Case study: a nanobody against the flagellar protein FliS

The target is the flagellar protein FliS from a Planctomycetales bacterium, and the binder is a nanobody; residues are numbered sequentially along each chain.

Target sequence: MVEAYSTQEANSWTRIEMLIELYDATIAALEDARDAQRENRESDLYSHLLRGNRLMFGIIAGINRDVSEIGGDIERLCLFVVSCIRERNLDPAIKVLQTLRDGFEGIREQAIELERQGEVPDLSTDTSLISVA

Starting binder sequence: EVQLVESGGGLVQPGGSLRLSCTASGMTNDFYTMGWYRQAPGNQRELAATILLDIDPKYADSVKGRFTISRDKNTVYLQMNSLKPEDTAVYYCHLSQLLSIGSSVDYWGQGTQVTVSS

Computed backbone of the complex, before any changes:
């Protein structure tokens, strides 16, 4: 019998890893939009703004599930970014996203570890691992 | 364990100014809010001002334009100008540290008294 956890770890993403990827993708979309705006490429600009906006709503949906005080502050900043996208005011939007992304990067390893602790299999009839610790 | 050390409270006349400071230690990461909540006698503790990282300060409506929060690494400052008797309260430093998505821990200082008396 194959040990499922050892062979399937490459197929699961933690929430923090998915979130950082969403921030990176959103920043890239807005950087592409800014380049298109500066080069007067209107069709490309519209496409990149739509992509960035869709990714922003994905980020916001993840935050709203578990609102704490700091989660509310992050949501407010993300809504500010959405308004910046609507106004095509991309420099402050990118700066806010980069600041948040760097913050999440700083907790990445801690957040991964906490998520893995929640995925440990249930050993309810065997407490020897707990008592040895 | 996170610890918060507050200073700067005191007695001041209406229209005066005070500056509060709070220094945090023991955090496991840099992703946290800091700020102040205040509690007047007989009232619930309420937000005065907070700041996430070093961006997007947030203020109660009653202090907007008079209070300014700023943060330098692990120290947060509250500049309180044009003080009114209504600002009289114990001001508690507050830190909320993000541990993972949707999971945070709150810490509180001992509080410092601000008294605005004519």

Every structure and every binding effect described here is computed, not measured, and any of them may be mistaken.

The first candidate carries two edits, Asn29Gln in CDR1 and Asp56Glu in CDR2. In the starting design, Asn29 lies against the target's Ile107 and hydrogen-bonds to its Gln110, while Asp56 forms a salt bridge with the target's Arg76 and rests on Leu77. As a result of Asn29Gln and Asp56Glu, affinity toward the target is predicted to be neither gained nor lost, and the starting design remains the incumbent. Gln29 keeps only a slight touch on Ile107. Glu56 gives up the salt bridge, meets Arg76 through a backbone hydrogen bond instead, and reaches the target's Phe80. Binder Lys58 also loses its salt bridge with the target's Asp73, while binder Leu99 gains a backbone hydrogen bond to Gln110. Small gains and losses probably offset each other.

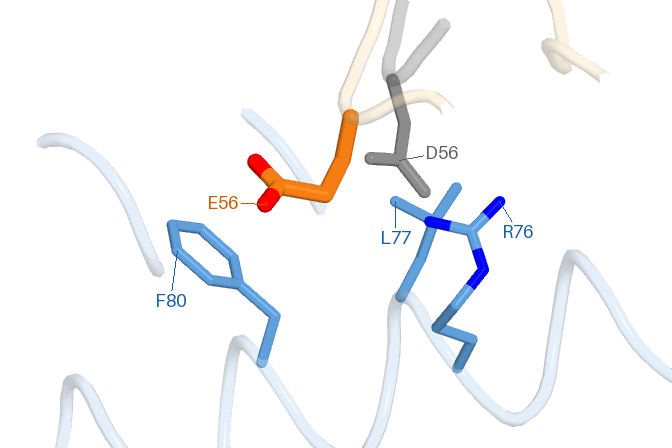
Close-up of Asp56Glu near target residues Arg76, Leu77 and Phe80, with the old side chain in gray, the new one in orange and the target's residues in blue. The close-ups each come from a single predicted structure, whose polar contacts are dashed; some don't hold up in repeat predictions, and the text doesn't count them.

The second candidate has a single edit in CDR2, Ile55Leu. Ile55 packs against the target's Leu77 and Thr99. Relative to the incumbent, Ile55Leu is predicted to make the interaction with the target weaker, so Ile55 stays. The model offers no trustworthy placement for the variant, and so no new contacts can be read from it. Isoleucine and leucine are equally greasy and nearly equal in size, differing mainly in where they branch; the contacts do not explain the result.

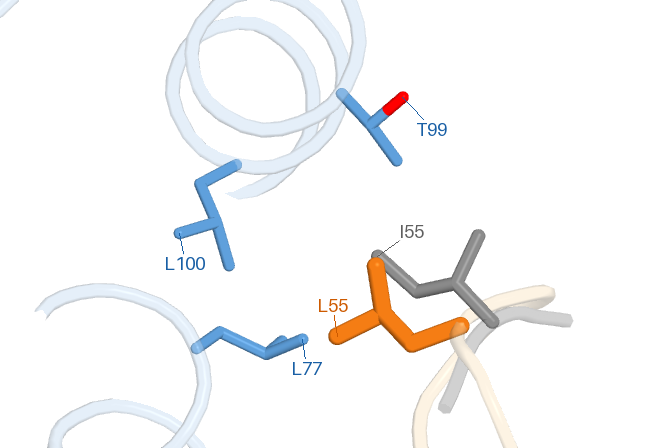
Close-up of Ile55Leu near target residues Leu77, Thr99 and Leu100, with the variant laid onto the earlier design's pose.

The third candidate also changes CDR2, with Leu52Tyr. Leu52 sits against the target's Ile70, Asp73 and Ile74, a mostly nonpolar patch with one acid at its side. In this binder, Leu52Tyr is predicted to reduce binding, and the incumbent is unchanged. Again the variant cannot be placed with confidence. One plausible reason is size: tyrosine is bulkier than leucine and may not fit the space that leucine fills.

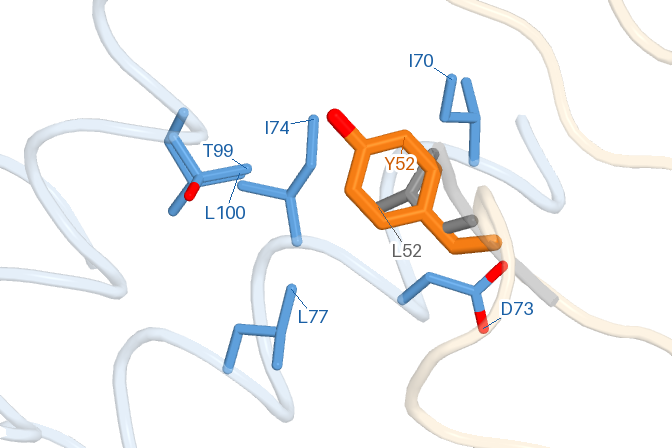
Close-up of Leu52Tyr near target residues Ile70, Asp73, Ile74, Leu77, Thr99 and Leu100.

The fourth candidate combines Thr28Val and Phe31Trp in CDR1 with Gly102Phe in CDR3. Thr28 makes only slight contact with the target's Gln110, and Gly102 only slight contact with Asp66. Phe31 is far more engaged, packing on the target's Ile70, Ile74, Gly103 and Phe104. The variant with Thr28Val, Phe31Trp and Gly102Phe is predicted to leave this binder much less able to bind the target, and none of the three is kept. No reliable arrangement emerges from the model. The larger tryptophan may crowd the site that Phe31 occupies, but the edits arrive together and the blame cannot be divided.

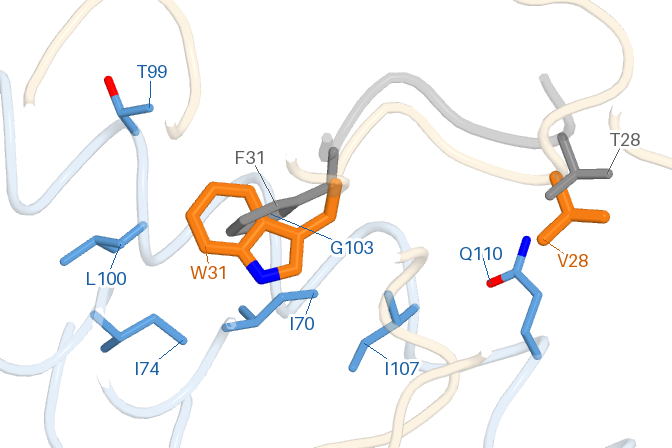
Close-up of Phe31Trp and Thr28Val near target residues Ile70, Ile74, Thr99, Leu100, Gly103, Ile107 and Gln110.

The fifth candidate makes three edits in CDR3: Ser96Gly, Leu98Ala and Ser100Pro. Ser96 just reaches the target's Ile70, Leu98 packs on Ile70, Phe104 and Ile107, and Ser100 lies on Ala111. Here Ser96Gly, Leu98Ala and Ser100Pro together are predicted to lower binding by a wide margin, and the incumbent stands. The model leaves the new side chains without a dependable position. Trimming Leu98 to alanine removes much of the nonpolar surface facing three nonpolar target residues, which may contribute, though the other two edits could matter as much.

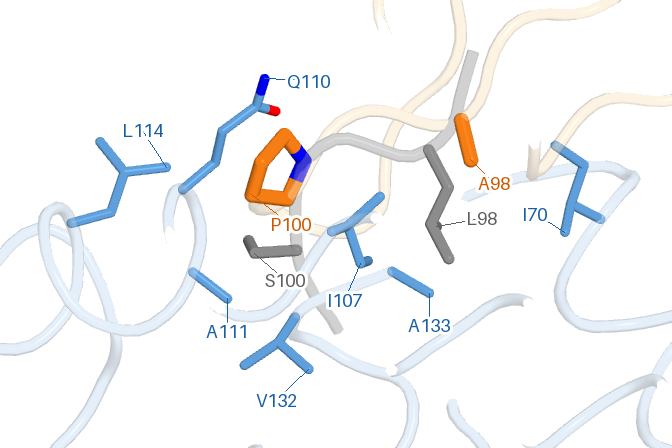
Close-up of Ser100Pro and Leu98Ala near target residues Ile70, Ile107, Gln110, Ala111, Leu114, Val132 and Ala133.

The sixth candidate pairs Ile101Leu with Gly102Phe, neighbors in CDR3. Ile101 packs on the target's Arg15, Ile16 and Leu19; Gly102, with no side chain, only grazes Asp66. As a result of Ile101Leu and Gly102Phe, affinity toward the target is predicted to be gained, and both edits are carried forward in a new incumbent. Leu101 keeps all three of its neighbors and adds the target's Phe104. Phe102 now lies against the target's Arg15, Glu115, Val120 and Leu129. Elsewhere, binder Ser100 adds Leu114, Lys58 forms a salt bridge with Glu69, and Phe31 trades Ile70 for Leu100. The likely reason is the added nonpolar surface, although the two edits are not separated.

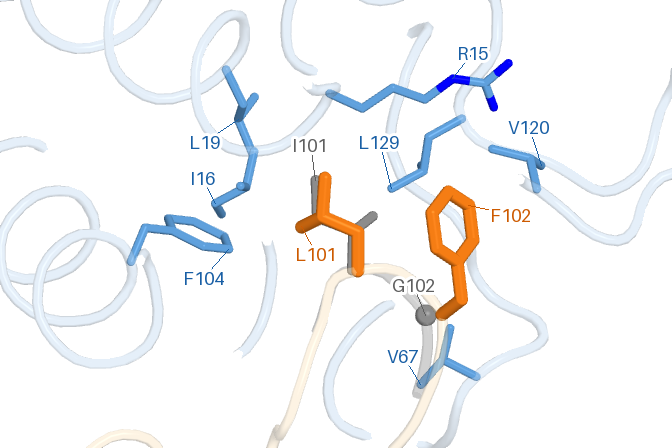
Close-up of Ile101Leu and Gly102Phe near target residues Arg15, Ile16, Leu19, Val67, Phe104, Val120 and Leu129.

The seventh candidate carries Phe31Trp, Leu52Phe and Ser100Gly. In the incumbent, Phe31 packs on the target's Ile74, Leu100, Gly103, Phe104 and Ile107, Leu52 on Asp73, and Ser100 on Ala111 and Leu114. Relative to the incumbent, this trio is predicted to make the interaction with the target much weaker, and it is set aside. The variant has no placement worth trusting. Two side chains grow at positions already in contact with the target, so crowding is a reasonable guess, but only for the set as a whole.

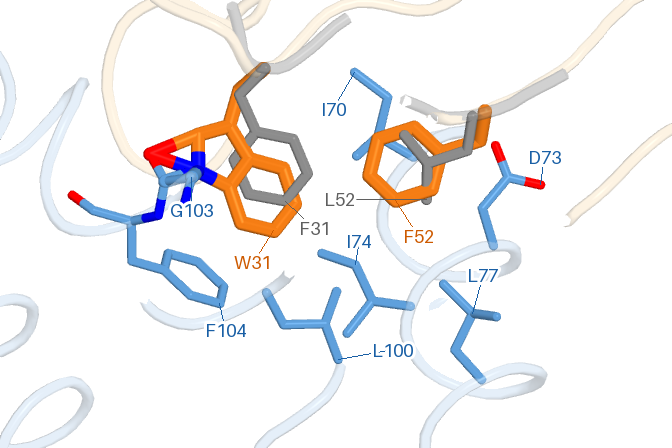
Close-up of Phe31Trp and Leu52Phe near target residues Ile70, Asp73, Ile74, Leu77, Leu100, Gly103 and Phe104.

The eighth candidate alters CDR3 with Leu98Phe, Ser100Arg and Phe102Asp. Leu98 packs on the target's Ile70 and Ile107, Ser100 on Ala111 and Leu114, and Phe102 on Arg15, Glu115, Val120 and Leu129. In this binder, Leu98Phe, Ser100Arg and Phe102Asp are predicted to reduce binding severely, and the incumbent is retained. The model finds no convincing position for them. Aspartate at 102 might suit the target's Arg15, but it offers little to Val120 and Leu129 and carries the same charge as Glu115, which may be part of the trouble.

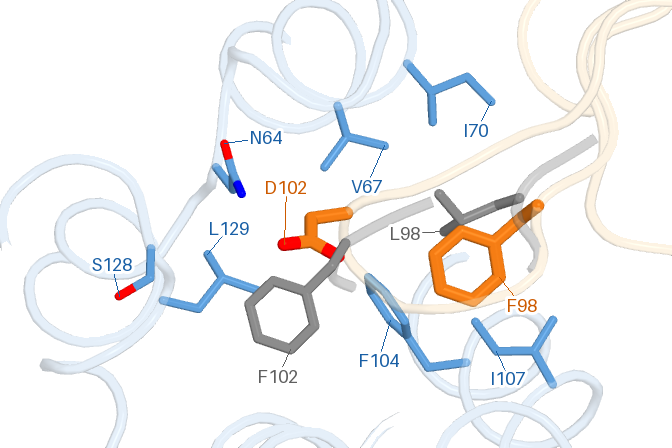
Close-up of Phe102Asp and Leu98Phe near target residues Asn64, Val67, Ile70, Phe104, Ile107, Ser128 and Leu129, with the variant laid onto the earlier design's pose.

The ninth candidate joins Phe31Leu in CDR1 to Ser96Asp and Leu101Phe in CDR3. Phe31 still spans the target's Ile74, Leu100, Gly103, Phe104 and Ile107; Ser96 lightly meets Ser68 and Ile70; Leu101 packs on Arg15, Ile16, Leu19 and Phe104. The variant with these three edits is predicted to leave this binder far less able to bind the target, so none is adopted. Its contacts cannot be read with any certainty. Phe31 shrinks while Leu101 grows, and both changes may spoil the fit of well-packed positions.

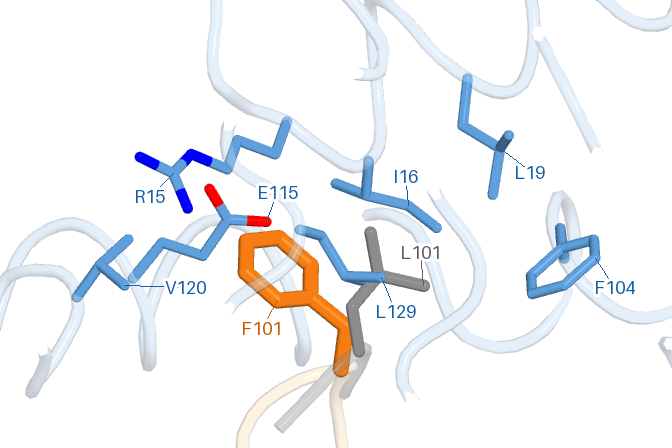
Close-up of Leu101Phe near target residues Arg15, Ile16, Leu19, Phe104, Glu115, Val120 and Leu129, with the variant laid onto the earlier design's pose.

The tenth candidate has Asn29Met in CDR1 with Ser103Trp and Ser104Pro in CDR3. Asn29 packs on the target's Ile107. The two serines make only light contact, Ser103 with Val67 and Leu114, Ser104 with Val67 and Ser68. Here Asn29Met, Ser103Trp and Ser104Pro are predicted to lower binding greatly, and the incumbent keeps its place. The model does not settle on a believable complex. Proline restricts the backbone, so the loop may no longer take the shape it needs; the bulky tryptophan beside it is an equally open suspect.

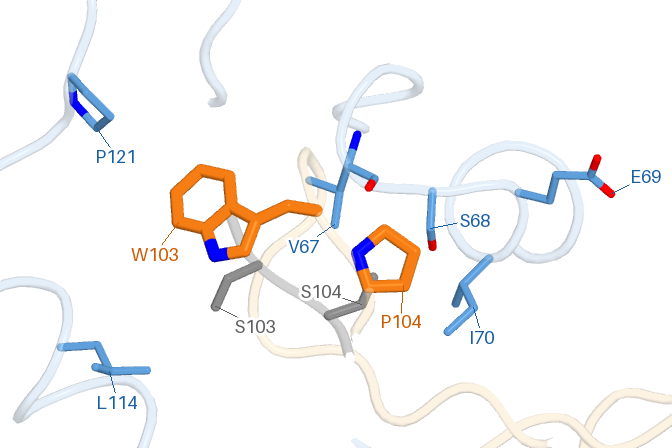
Close-up of Ser103Trp and Ser104Pro near target residues Val67, Ser68, Glu69, Ile70, Leu114 and Pro121, with the variant laid onto the earlier design's pose.

The eleventh candidate makes two edits, Phe31His and Leu52Met. Phe31 packs on the target's Ile74, Leu100, Gly103, Phe104 and Ile107, and Leu52 on Asp73. As a result of Phe31His and Leu52Met, affinity toward the target is predicted to be lost, and neither edit is kept. The modelled binder now sits differently on the target: His31 lies against Leu22 and Gly58, and Met52 against Trp13, Met18 and Glu21. Histidine is more polar than phenylalanine and probably suits the original nonpolar surroundings less well, though Leu52Met may share in the shift.

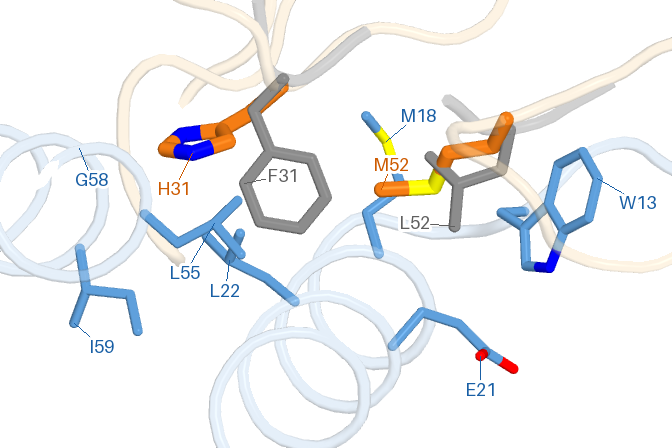
Close-up of Phe31His and Leu52Met near target residues Trp13, Met18, Glu21, Leu22, Leu55, Gly58 and Ile59, with the old binder laid onto the new pose.

The twelfth candidate combines Phe31Ile and Thr33Glu in CDR1 with Leu99Asp in CDR3. Phe31 has the same five target neighbors as before, Thr33 lightly touches Ile70 and Asp73, and Leu99 packs on Gln110. Relative to the incumbent, these edits are predicted to make the interaction with the target much weaker, and the incumbent is unchanged. No firm placement is available. Glu33 would bring a negative charge near the target's Asp73, a likely source of repulsion, but its share of the loss is unknown.

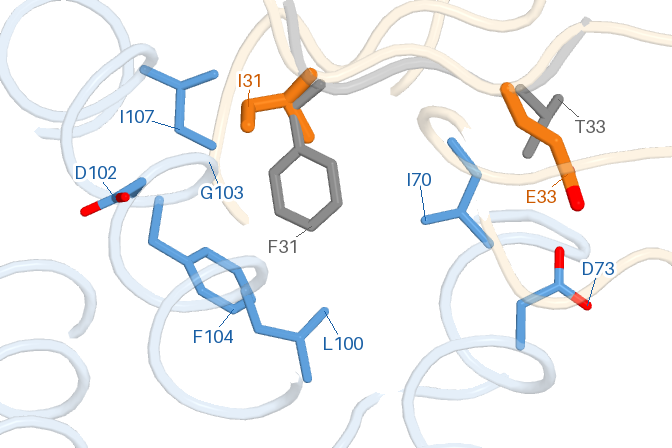
Close-up of Phe31Ile and Thr33Glu near target residues Ile70, Asp73, Leu100, Asp102, Gly103, Phe104 and Ile107, with the variant laid onto the earlier design's pose.

The thirteenth candidate has one edit in CDR3, Leu99Tyr. Leu99 packs on the target's Gln110. In this binder, Leu99Tyr is predicted to reduce binding, and Leu99 stays. Tyr99 still packs on Gln110, but contacts elsewhere disappear: Lys58 loses its salt bridge with Glu69, Leu101 loses Leu19, and Phe102 loses Glu115. The larger side chain may shift the binder slightly, at its neighbors' expense.

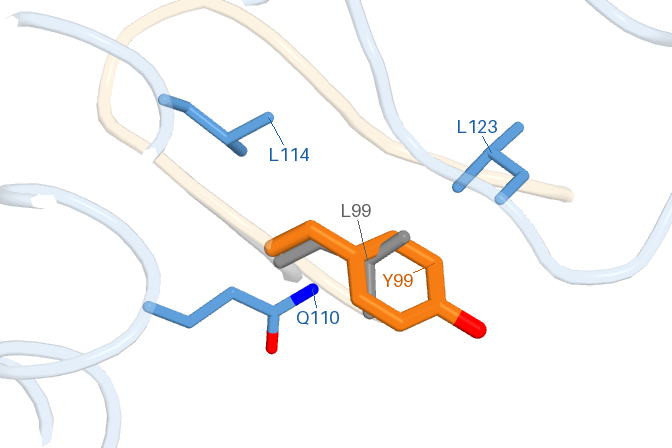
Close-up of Leu99Tyr near target residues Gln110, Leu114 and Leu123.

The fourteenth candidate also has one edit in CDR3, Ser96Glu. Ser96 makes only light contact with the target's Ser68 and Ile70. The Ser96Glu variant is predicted to leave this binder better able to bind the target, and it becomes the incumbent. The side chain of Glu96 hydrogen-bonds to the backbone of the target's Glu69 and packs on Ile70, while Phe31 loses Leu100. The longer, polar side chain probably reaches a backbone partner that serine does not.

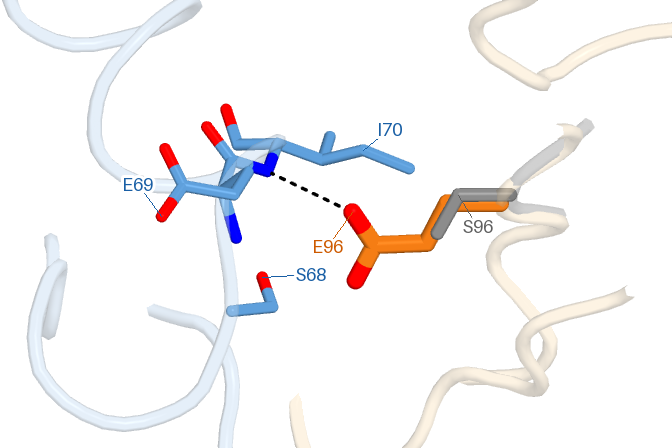
Close-up of Ser96Glu near target residues Ser68, Glu69 and Ile70.

The fifteenth candidate pairs Ser100Leu with Ser103Thr. Ser100 packs on the target's Ala111 and Leu114, and Ser103 just meets Leu114. Here Ser100Leu and Ser103Thr are predicted to lower binding strongly, and both serines remain. Leu100 holds on to Ala111 but not Leu114, Thr103 has no lasting contact, and Phe102 loses both Arg15 and Glu115. The extra bulk at position 100 may disturb its neighbor Phe102.

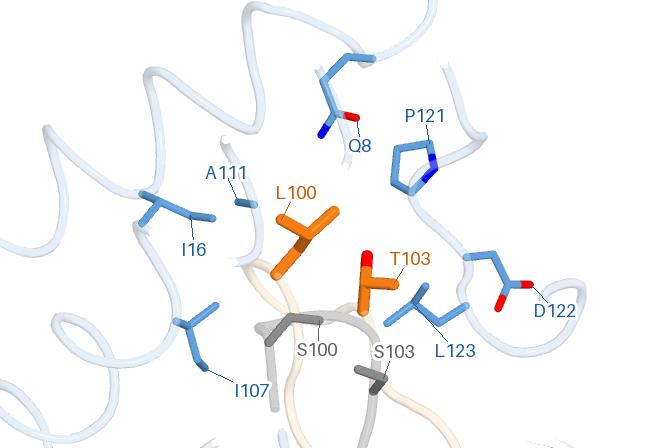
Close-up of Ser100Leu and Ser103Thr near target residues Gln8, Ile16, Ile107, Ala111, Pro121, Asp122 and Leu123.

The sixteenth candidate carries Thr33Ser, Ile55Leu and Ser103Arg. Thr33 packs on the target's Ile70, Ile55 on Leu77 and Thr99, and Ser103 lightly on Leu114. As a result of these three edits, affinity toward the target is predicted to be gained, and all three are carried forward. Leu55 now touches Val96 and Leu100 as well as Leu77 and Thr99. Arg103 forms a salt bridge with the target's Glu119, which Ser100 also meets through a hydrogen bond and Phe102 by packing. Ser33 keeps only a light touch on Ile70, and Asp56 exchanges its salt bridge with Arg76 for a backbone hydrogen bond. The opposite charges of Arg103 and Glu119 offer a likely reason, but no edit is isolated. Ile55Leu alone fares worse in the starting design, so its effect may depend on its surroundings.

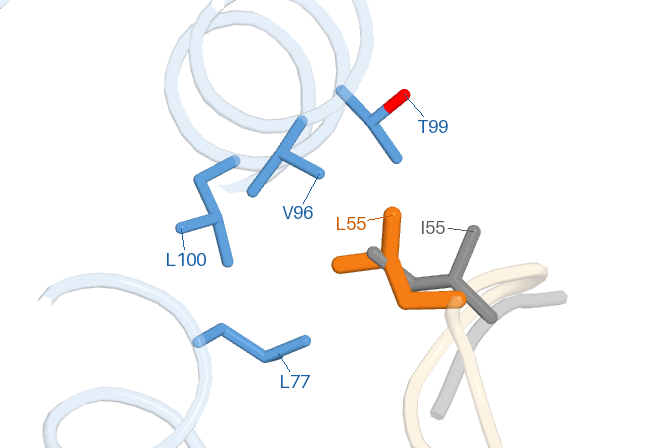
Close-up of Ile55Leu near target residues Leu77, Val96, Thr99 and Leu100.

This sixteenth candidate is the overall best, predicted to bind far better than the starting design. It differs from it by Thr33Ser, Ile55Leu, Ser96Glu, Ile101Leu, Gly102Phe and Ser103Arg.

Final binder sequence: EVQLVESGGGLVQPGGSLRLSCTASGMTNDFYSMGWYRQAPGNQRELAATILLDLDPKYADSVKGRFTISRDKNTVYLQMNSLKPEDTAVYYCHLEQLLSLFRSVDYWGQGTQVTVSS

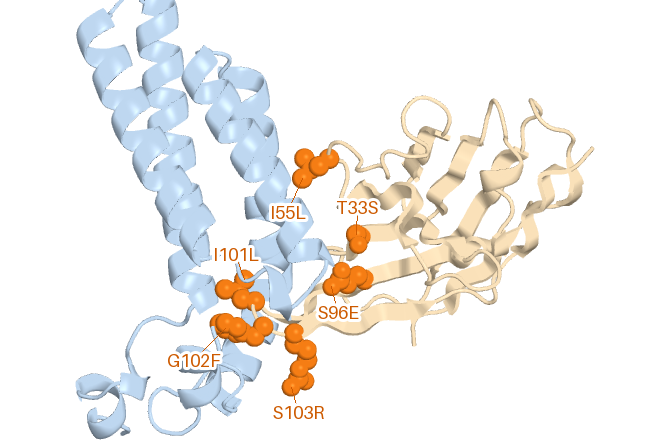
The whole final complex, with the target in pale blue, the binder in pale orange and the side chains that differ from the start shown as orange spheres.

What the predictions favor for this target is a largely nonpolar core with polar contacts at its edges. At binder position 31 they favor phenylalanine, set against the target's Gly103, Phe104 and Ile107; tryptophan, leucine, histidine and isoleucine all appear in weaker candidates, though always beside other edits. At position 52 they favor leucine: tyrosine alone is worse, and phenylalanine and methionine occur only in losing combinations. Leucine also holds positions 98 and 99, where tyrosine at 99 is worse by itself and the other replacements are tested only in company.

In CDR3, leucine at 101 and phenylalanine at 102 suit the surface around the target's Arg15, Ile16, Leu19 and Val120, as a pair. Phenylalanine at 102 also appears in one losing set, so it does not guarantee a gain. Serine at 100 is best left small, since proline, glycine, arginine and leucine all coincide with large losses, none of them in isolation.

The clearest polar lesson is glutamate at 96, which gains by itself and reaches the backbone of the target's Glu69. Arginine at 103, facing the target's Glu119, is promising but unproven alone, and leucine at 55 seems to depend on context. The things to avoid are extra bulk at packed positions and, more tentatively, negative charge near the target's own acids, unless, as with Glu96, it finds a hydrogen-bonding partner.